# Antibody Fv substitutions against MecI

The target is the methicillin resistance regulatory protein MecI from Eubacteriales: MRGSRLSDCEIMIMQCVWAVDYDISSLEIQKAMLNKFQKKYERTTIATFLKKLKDKNFLMSYQKGVVVYYRALVSEKEFQKEEAQLFKNTIFGGSFSKLLSAFAESENLTKEEADQIKEWVDGNRKNC

The starting Fv, numbered sequentially along each chain (H: heavy, L: light; target residues have no prefix): VH: QVQLVQSGAEVKKPGASVKVSCETSGYDFDDYSISWVRQAPGHGLEWMGWINTYSGNTNYAQKLQGRVTMTTDTSTSTAYMELRSLRSDDTAVYYCARTGPDYYILAYWGQGTLVTVSS VL: DIQMTQSPSSVSASVGDRVTITCRASQGFEIHFAWFQHKPGKAPKLLIYAADNLESGVPSRFSGSGSGTDFTLTISSLQPEDFATYYCQQRDGPPVTFGQGTRLEIK

The two are predicted to dock like this:
Amino acid sequence: MRGSRLSDCEIMIMQCVWAVDYDISSLEIQKAMLNKFQKKYERTTIATFLKKLKDKNFLMSYQKGVVVYYRALVSEKEFQKEEAQLFKNTIFGGSFSKLLSAFAESENLTKEEADQIKEWVDGNRKNC
Amino acid sequence: QVQLVQSGAEVKKPGASVKVSCETSGYDFDDYSISWVRQAPGHGLEWMGWINTYSGNTNYAQKLQGRVTMTTDTSTSTAYMELRSLRSDDTAVYYCARTGPDYYILAYWGQGTLVTVSS
Amino acid sequence: DIQMTQSPSSVSASVGDRVTITCRASQGFEIHFAWFQHKPGKAPKLLIYAADNLESGVPSRFSGSGSGTDFTLTISSLQPEDFATYYCQQRDGPPVTFGQGTRLEIK
């Protein structure tokens, strides 16, 4: 399992990487962090986060001319799946129903959200 | 087998809108992004934009910014492209395409949808 | 933007001929270069990916080569079904760009 717990800033950077369908430079990441998350970081701070993400195997990089480009090694879908499993297992003792109850009590589900959850549950139910 | 099946041909007047659908099968829809590419008569292929089918993030060709909207419906495994304020030079065959195993190359294509814009 | 320029814009050739089509990029790229065949009324068909890898089901008379900014598609012995328009594509960054196309016509 890759380093499965990212800091909030590391997650924000990954969201900038996942938001494009091309390999992204650190300069573009810096601009996206400001534009999307209101985080004005220096280039060296961005470089530190990118090194941590590479060390955790969330990113790879390569150089083209004088520019370093970054690519995600973990998809947003796979990251969310792994984080949800970890959260359920460590906080809720592996109980999906306890996890759902906690969210339902704290979120005040809309009709649309409740209908979406019901549709998902019906689509994933097995004949047993 | 990966399949992309598009909606049928459309005839539109200038100023109208068109929405082309692309129903996918043979894979998990939200694992791969969808690109839209068009070809006007006598011209080459022109990339229109891209949608991340998991997040809904989009990136549109600059010349189409403000006139194009790409959306998805995960429950039906369908991508949509809407082009508004149609002009005669929007007459083209419109394709949806998905990446292959090396996920940046557009390996799987829909059959194309002819959109004709005429007075 | 990476601009892709194909040469020639059209080729008149006979069955059995060897045909070479070139594509030049305005800047070099690492990974995502492909060749497509496009016939009227049909979807584009992937022939070559990663510059020199033949897609499954594509005849061995097609080959690709090149790196950096200069790429070549070769058809070693032209067949009747090869008369089509050929496009190069890059995908290393937005926007995805295609060459303007090379029309291969029967002589």

Structures and binding effects here are a prediction model's presumably reasonable guesses, not measurements.

## Contacts around target D21 and K77

The first mutant is H:D31->Y/H:Y104->G. H:D31 forms a salt bridge with target K77, and H:Y104 hydrogen-bonds to D23. Predicted affinity is lower, and the model cannot place the mutant reliably. Losing both polar contacts is a plausible cause, though their effects cannot be separated.

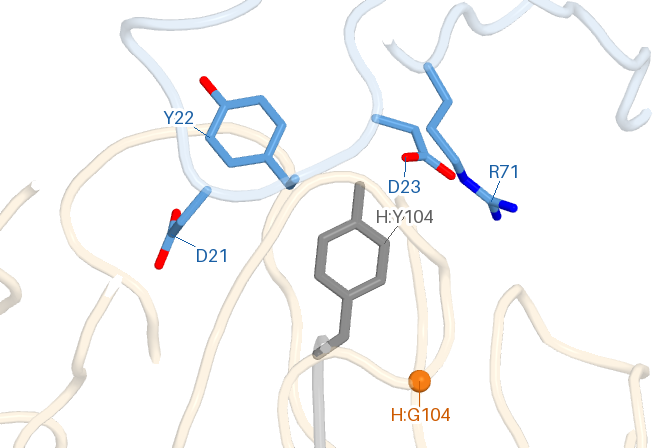
H:Y104->G near target D21, Y22, D23 and R71, with the old side chain in gray, the new residue in orange and the target in blue. Here and below, any dashes link polar atoms that lie close in one sampled model; the discussion ignores those that don't recur across predictions.

Next is H:W50->L/L:G28->Q. The tryptophan lies against target A19, V20 and D21 and hydrogen-bonds to D21, while the glycine backbone bonds to K64. This is expected to be a weaker binder, with no dependable pose. Leucine lacks the indole's broad face and NH donor, which may explain the drop.

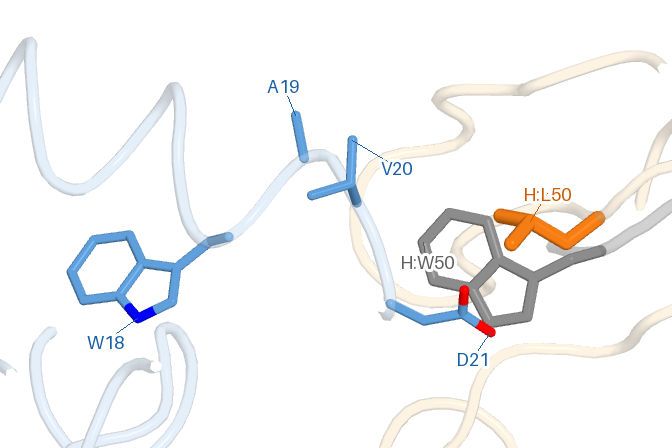
H:W50->L beside target W18, A19, V20 and D21.

In H:D28->R/H:Y54->H/H:Y103->W/L:G28->S, the main contact at stake is H:Y54, which rests on target E76, K77 and Q80 and hydrogen-bonds to Q80. H:D28 grazes K77, H:Y103 has no consistent partner, and L:G28 bonds to K64. The combination is predicted to be harmful and leaves the binding mode uncertain. Histidine may cover the helix less well, and arginine could repel K77.

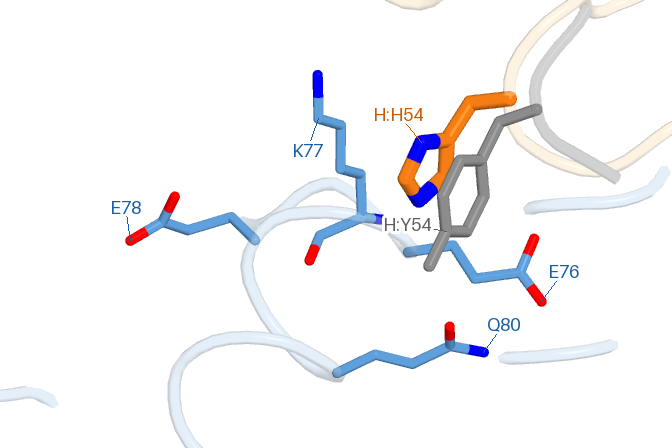
H:Y54->H, overlaid on the parent pose, with target E76, K77, E78 and Q80.

H:Y103->L/L:P94->F replaces a tyrosine without lasting target contact and a proline that sits against target Y22. Predicted affinity falls, and no clear pose emerges. Phenylalanine may fit poorly where the compact proline ring was, or either change could reshape its loop.

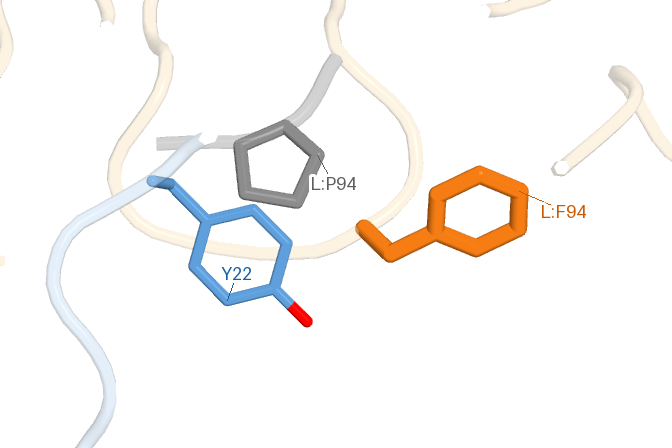
L:P94->F next to target Y22.

## The E76–Q80 helix and the interface rim

The parent sequence is still the starting Fv for H:D28->G/H:D30->N/H:Y54->F/L:E30->R. H:D30 makes a salt bridge with target K77, which H:D28 only brushes. H:Y54 bonds to Q80, and L:E30 lightly contacts Y62 and K64. The model expects weaker binding and settles on no trustworthy complex. Charge may matter here, since acids near both lysines disappear, but so does the tyrosine hydroxyl.

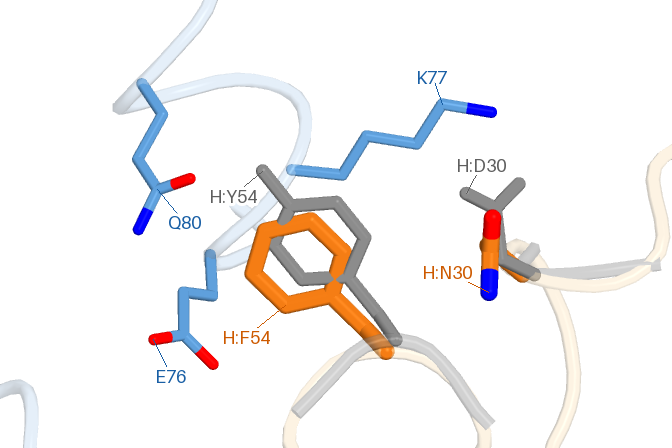
H:Y54->F and H:D30->N, superimposed on the parent pose, with target E76, K77 and Q80.

H:Y32->F/H:S55->N/H:D102->N/L:E30->I involves only peripheral residues. H:S55 skims target E76, L:E30 skims Y62 and K64, and the other two have no persistent contact. Predicted affinity is lower, with the placement unresolved. The parent's contacts do not explain this result.

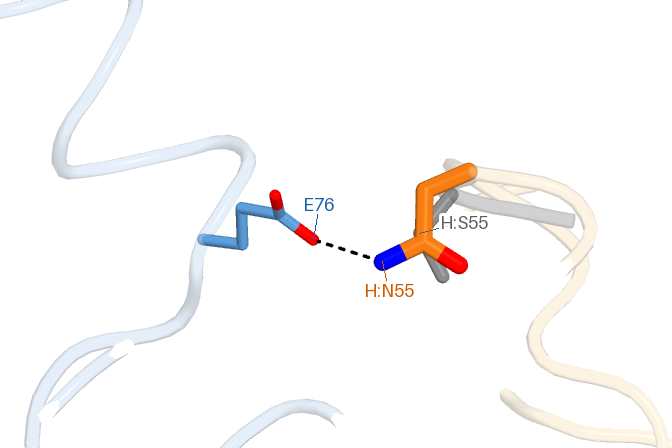
H:S55->N near target E76.

H:D31->V/H:N59->I puts branched hydrophobic residues in place of a salt bridge partner of target K77 and an asparagine at the edge of D21 and Y22. The pair is predicted to be harmful, and its pose is unreliable. Presumably neither new side chain suits such charged surroundings.

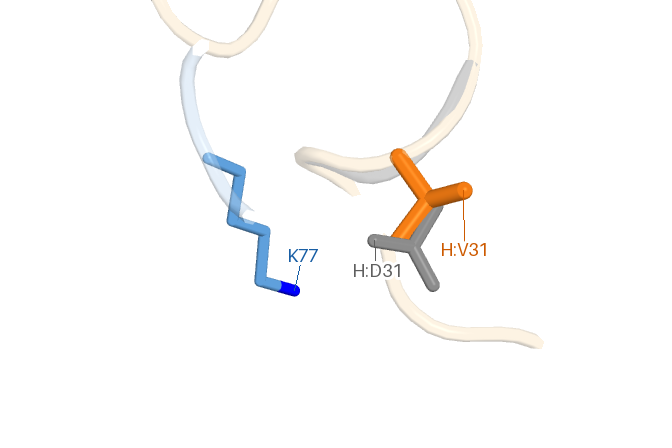
H:D31->V, laid over the parent pose, with target K77.

H:W50->I/L:Q27->W changes the tryptophan covering target A19 through D21 and a glutamine that just reaches K64. A weaker binder is expected, again without a credible pose. Like leucine, isoleucine cannot donate a side-chain hydrogen bond to D21. That suggests the indole matters, although both replacements come with a light-chain substitution.

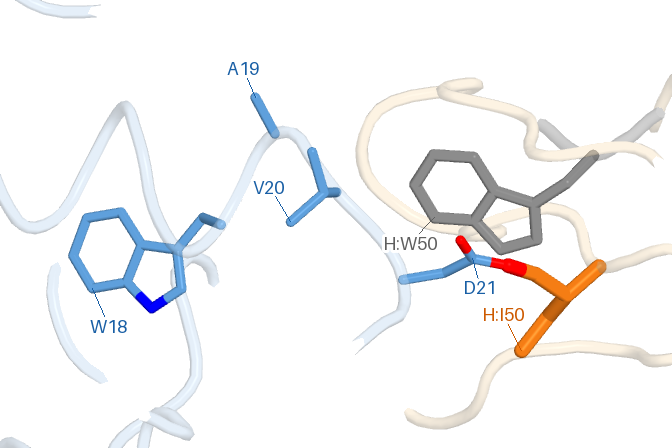
H:W50->I with target W18, A19, V20 and D21.

## CDR-L1 and the charged contacts

H:D28->E/H:D30->K/L:F29->I/L:R91->V alters the salt bridges from H:D30 to target K77 and from L:R91 to D21. H:D28 and L:F29 make only glancing contact with K77 and K64, respectively. Predicted affinity drops, and the docking is uncertain. The likely problem is electrostatic: a lysine replaces the partner of K77, and D21 loses its countercharge.

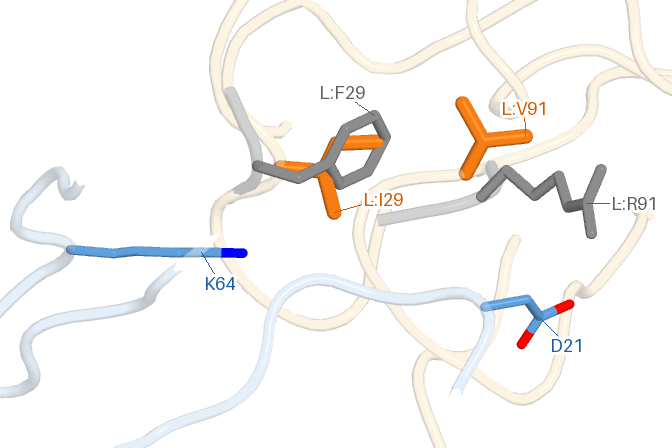
L:R91->V and L:F29->I, overlaid on the parent pose, with target D21 and K64.

H:D31->Y/L:G28->E revisits the salt bridge to target K77 and the backbone hydrogen bond to K64. It is predicted to be harmful, and the model finds no convincing arrangement. Glutamate might seem a good match for K64, but every mutant replacing L:G28 fares worse. The loop may need glycine's backbone freedom, though none isolates that position.

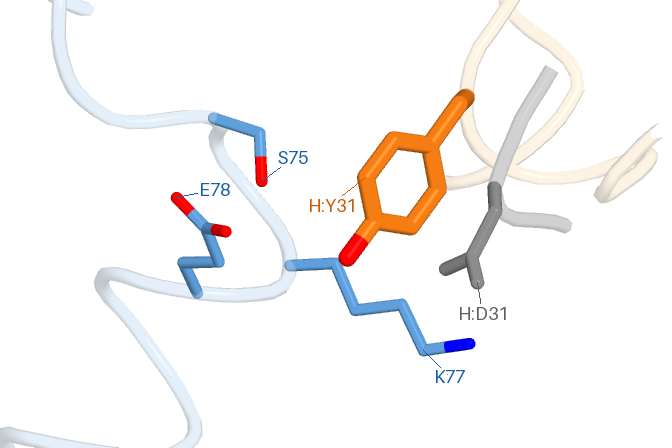
H:D31->Y near target S75, K77 and E78.

In H:N52->K/H:T99->I/H:D102->N/L:F29->W, the old residues contribute little direct contact. H:N52 grazes target W18, L:F29 grazes K64, and the two CDR-H3 residues have no regular partner. Predicted affinity is much higher, and this mutant becomes the parent sequence.

The pose shifts. H:K52 lies along target V20 and D21 and hydrogen-bonds to the V20 backbone. L:W29 spreads over K64, V67 and Y69, hydrogen-bonding to Y69. H:I99 just reaches D21, and H:N102 still has no steady partner. Elsewhere, H:S33 gains a hydrogen bond to D21 and L:R91 settles against Y22, while the H:D31 salt bridge to K77 is lost, so that bridge appears dispensable in this pose.

A long, positive side chain plausibly suits the acidic loop, and a large indole can cover more of the strand surface. Still, no single substitution can take the credit. H:D102->N also appears in an earlier mutant with lower predicted affinity.

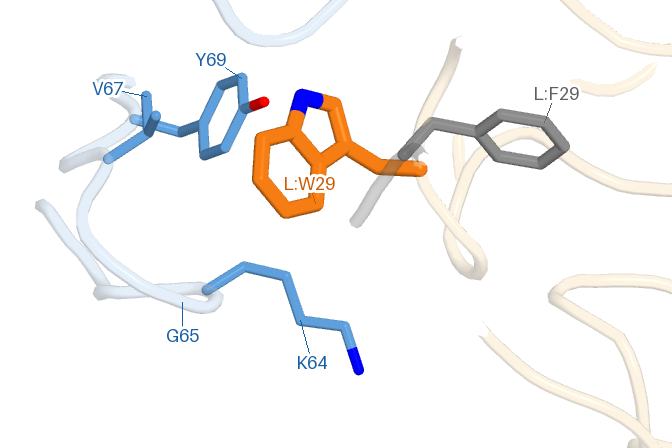
L:F29->W, with the old binder laid onto the new pose, beside target K64, G65, V67 and Y69.

## CDR-H2 and the third CDR loops

On this parent sequence comes H:Y54->D/H:N57->W/L:I31->V/L:P94->W. H:Y54 still covers target E76, K77 and Q80, and H:N57 brushes A19. L:I31 leans on Y62 and L:P94 on Y22. The mutant is expected to be a much weaker binder and cannot be positioned with confidence. Aspartate gives up the aromatic surface and may repel E76, while the tryptophans could crowd their sites.

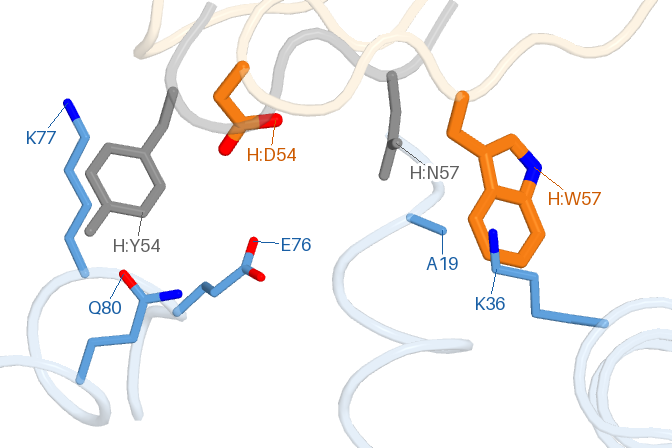
H:Y54->D and H:N57->W with target A19, K36, E76, K77 and Q80.

H:D30->S/H:S33->I/H:Y54->N/H:N57->F replaces the partners of target K77, D21 and Q80, respectively, plus the asparagine near A19. Predicted affinity is far lower, with no well-defined complex. Stripping polar contacts from both the loop and the helix probably costs too much, and isoleucine may be too bulky beside D21.

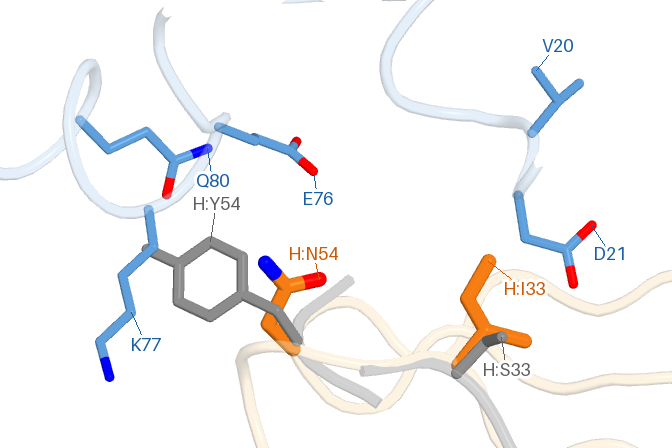
H:Y54->N and H:S33->I, superimposed on the parent pose, with target V20, D21, E76, K77 and Q80.

In H:Y104->R/L:P95->V, the tyrosine lies across target D21, Y22 and D23 and hydrogen-bonds to D23, while the proline has no stable target contact. The pair is predicted to be helpful and is carried forward.

H:R104 forms a salt bridge with target D23 and rests against Y22 and R71, despite sharing the positive charge of R71. L:V95 stays out of steady contact. H:W50 now reaches Y22, the H:N102 backbone bonds to R71, and L:H32 bonds to Y62. Meanwhile, L:I31 loses its packing with Y62 and L:R91 with Y22. The new ion pair may outweigh the nearby repulsion, but an indirect effect of the valine cannot be excluded.

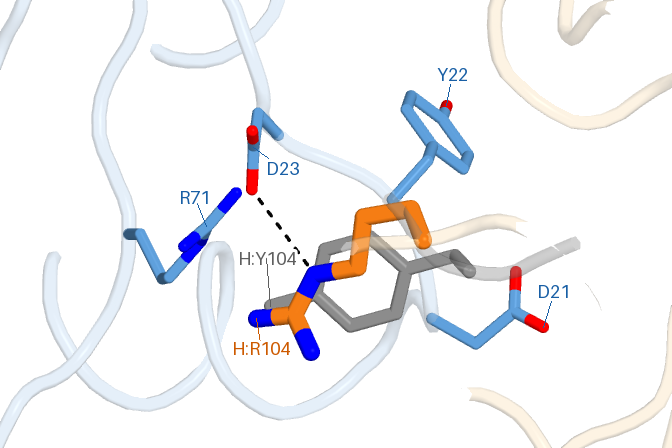
H:Y104->R among target D21, Y22, D23 and R71.

## The whole interface

The best design carries H:N52->K/H:T99->I/H:D102->N/H:Y104->R/L:F29->W/L:P95->V. Its predicted affinity is much higher than the starting Fv's, with moderate confidence in the modelled interface.

Its sequence is: VH: QVQLVQSGAEVKKPGASVKVSCETSGYDFDDYSISWVRQAPGHGLEWMGWIKTYSGNTNYAQKLQGRVTMTTDTSTSTAYMELRSLRSDDTAVYYCARIGPNYRILAYWGQGTLVTVSS VL: DIQMTQSPSSVSASVGDRVTITCRASQGWEIHFAWFQHKPGKAPKLLIYAADNLESGVPSRFSGSGSGTDFTLTISSLQPEDFATYYCQQRDGPVVTFGQGTRLEIK

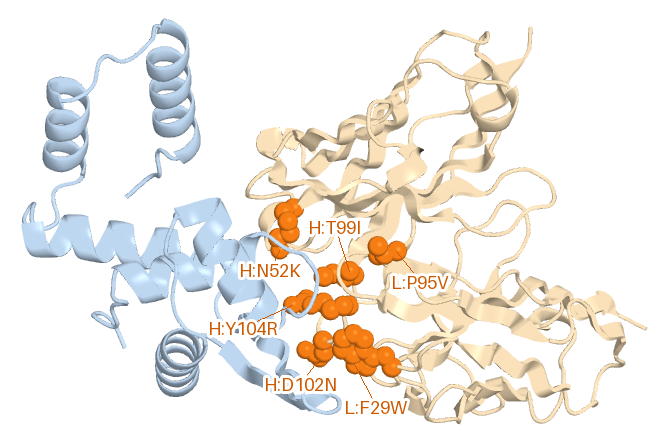
The final complex, with the target in pale blue, the binder in pale orange and the changed side chains as orange spheres.

Against MecI, the predictions favor positive charges and hydrogen-bond donors around the acidic target loop from V20 to D23. L:R91 pairs with D21 and H:R104 with D23, H:S33 and H:W50 bond to D21, and H:K52 bonds to the W18 and V20 backbone. L:P94 supplies a compact contact with Y22.

On the target helix, they favor acids at H:D28 and H:D30, both salt-bridged to K77 in the final model, and a tyrosine at H:Y54 that covers the surface and bonds to Q80. On the strands, they favor a large aromatic at L:W29 over Y62, K64 and Y69, with L:H32 bonding to Y62 and the backbones of L:G28 and H:N102 bonding to K64 and R71.

The changes to avoid, by these predictions, are aliphatic replacements for H:W50, loss of H:Y54, a side chain at L:G28, bulky aromatics at L:P94, and neutral or positive residues at H:D30. Every mutant combines substitutions, so each of these preferences remains an inference.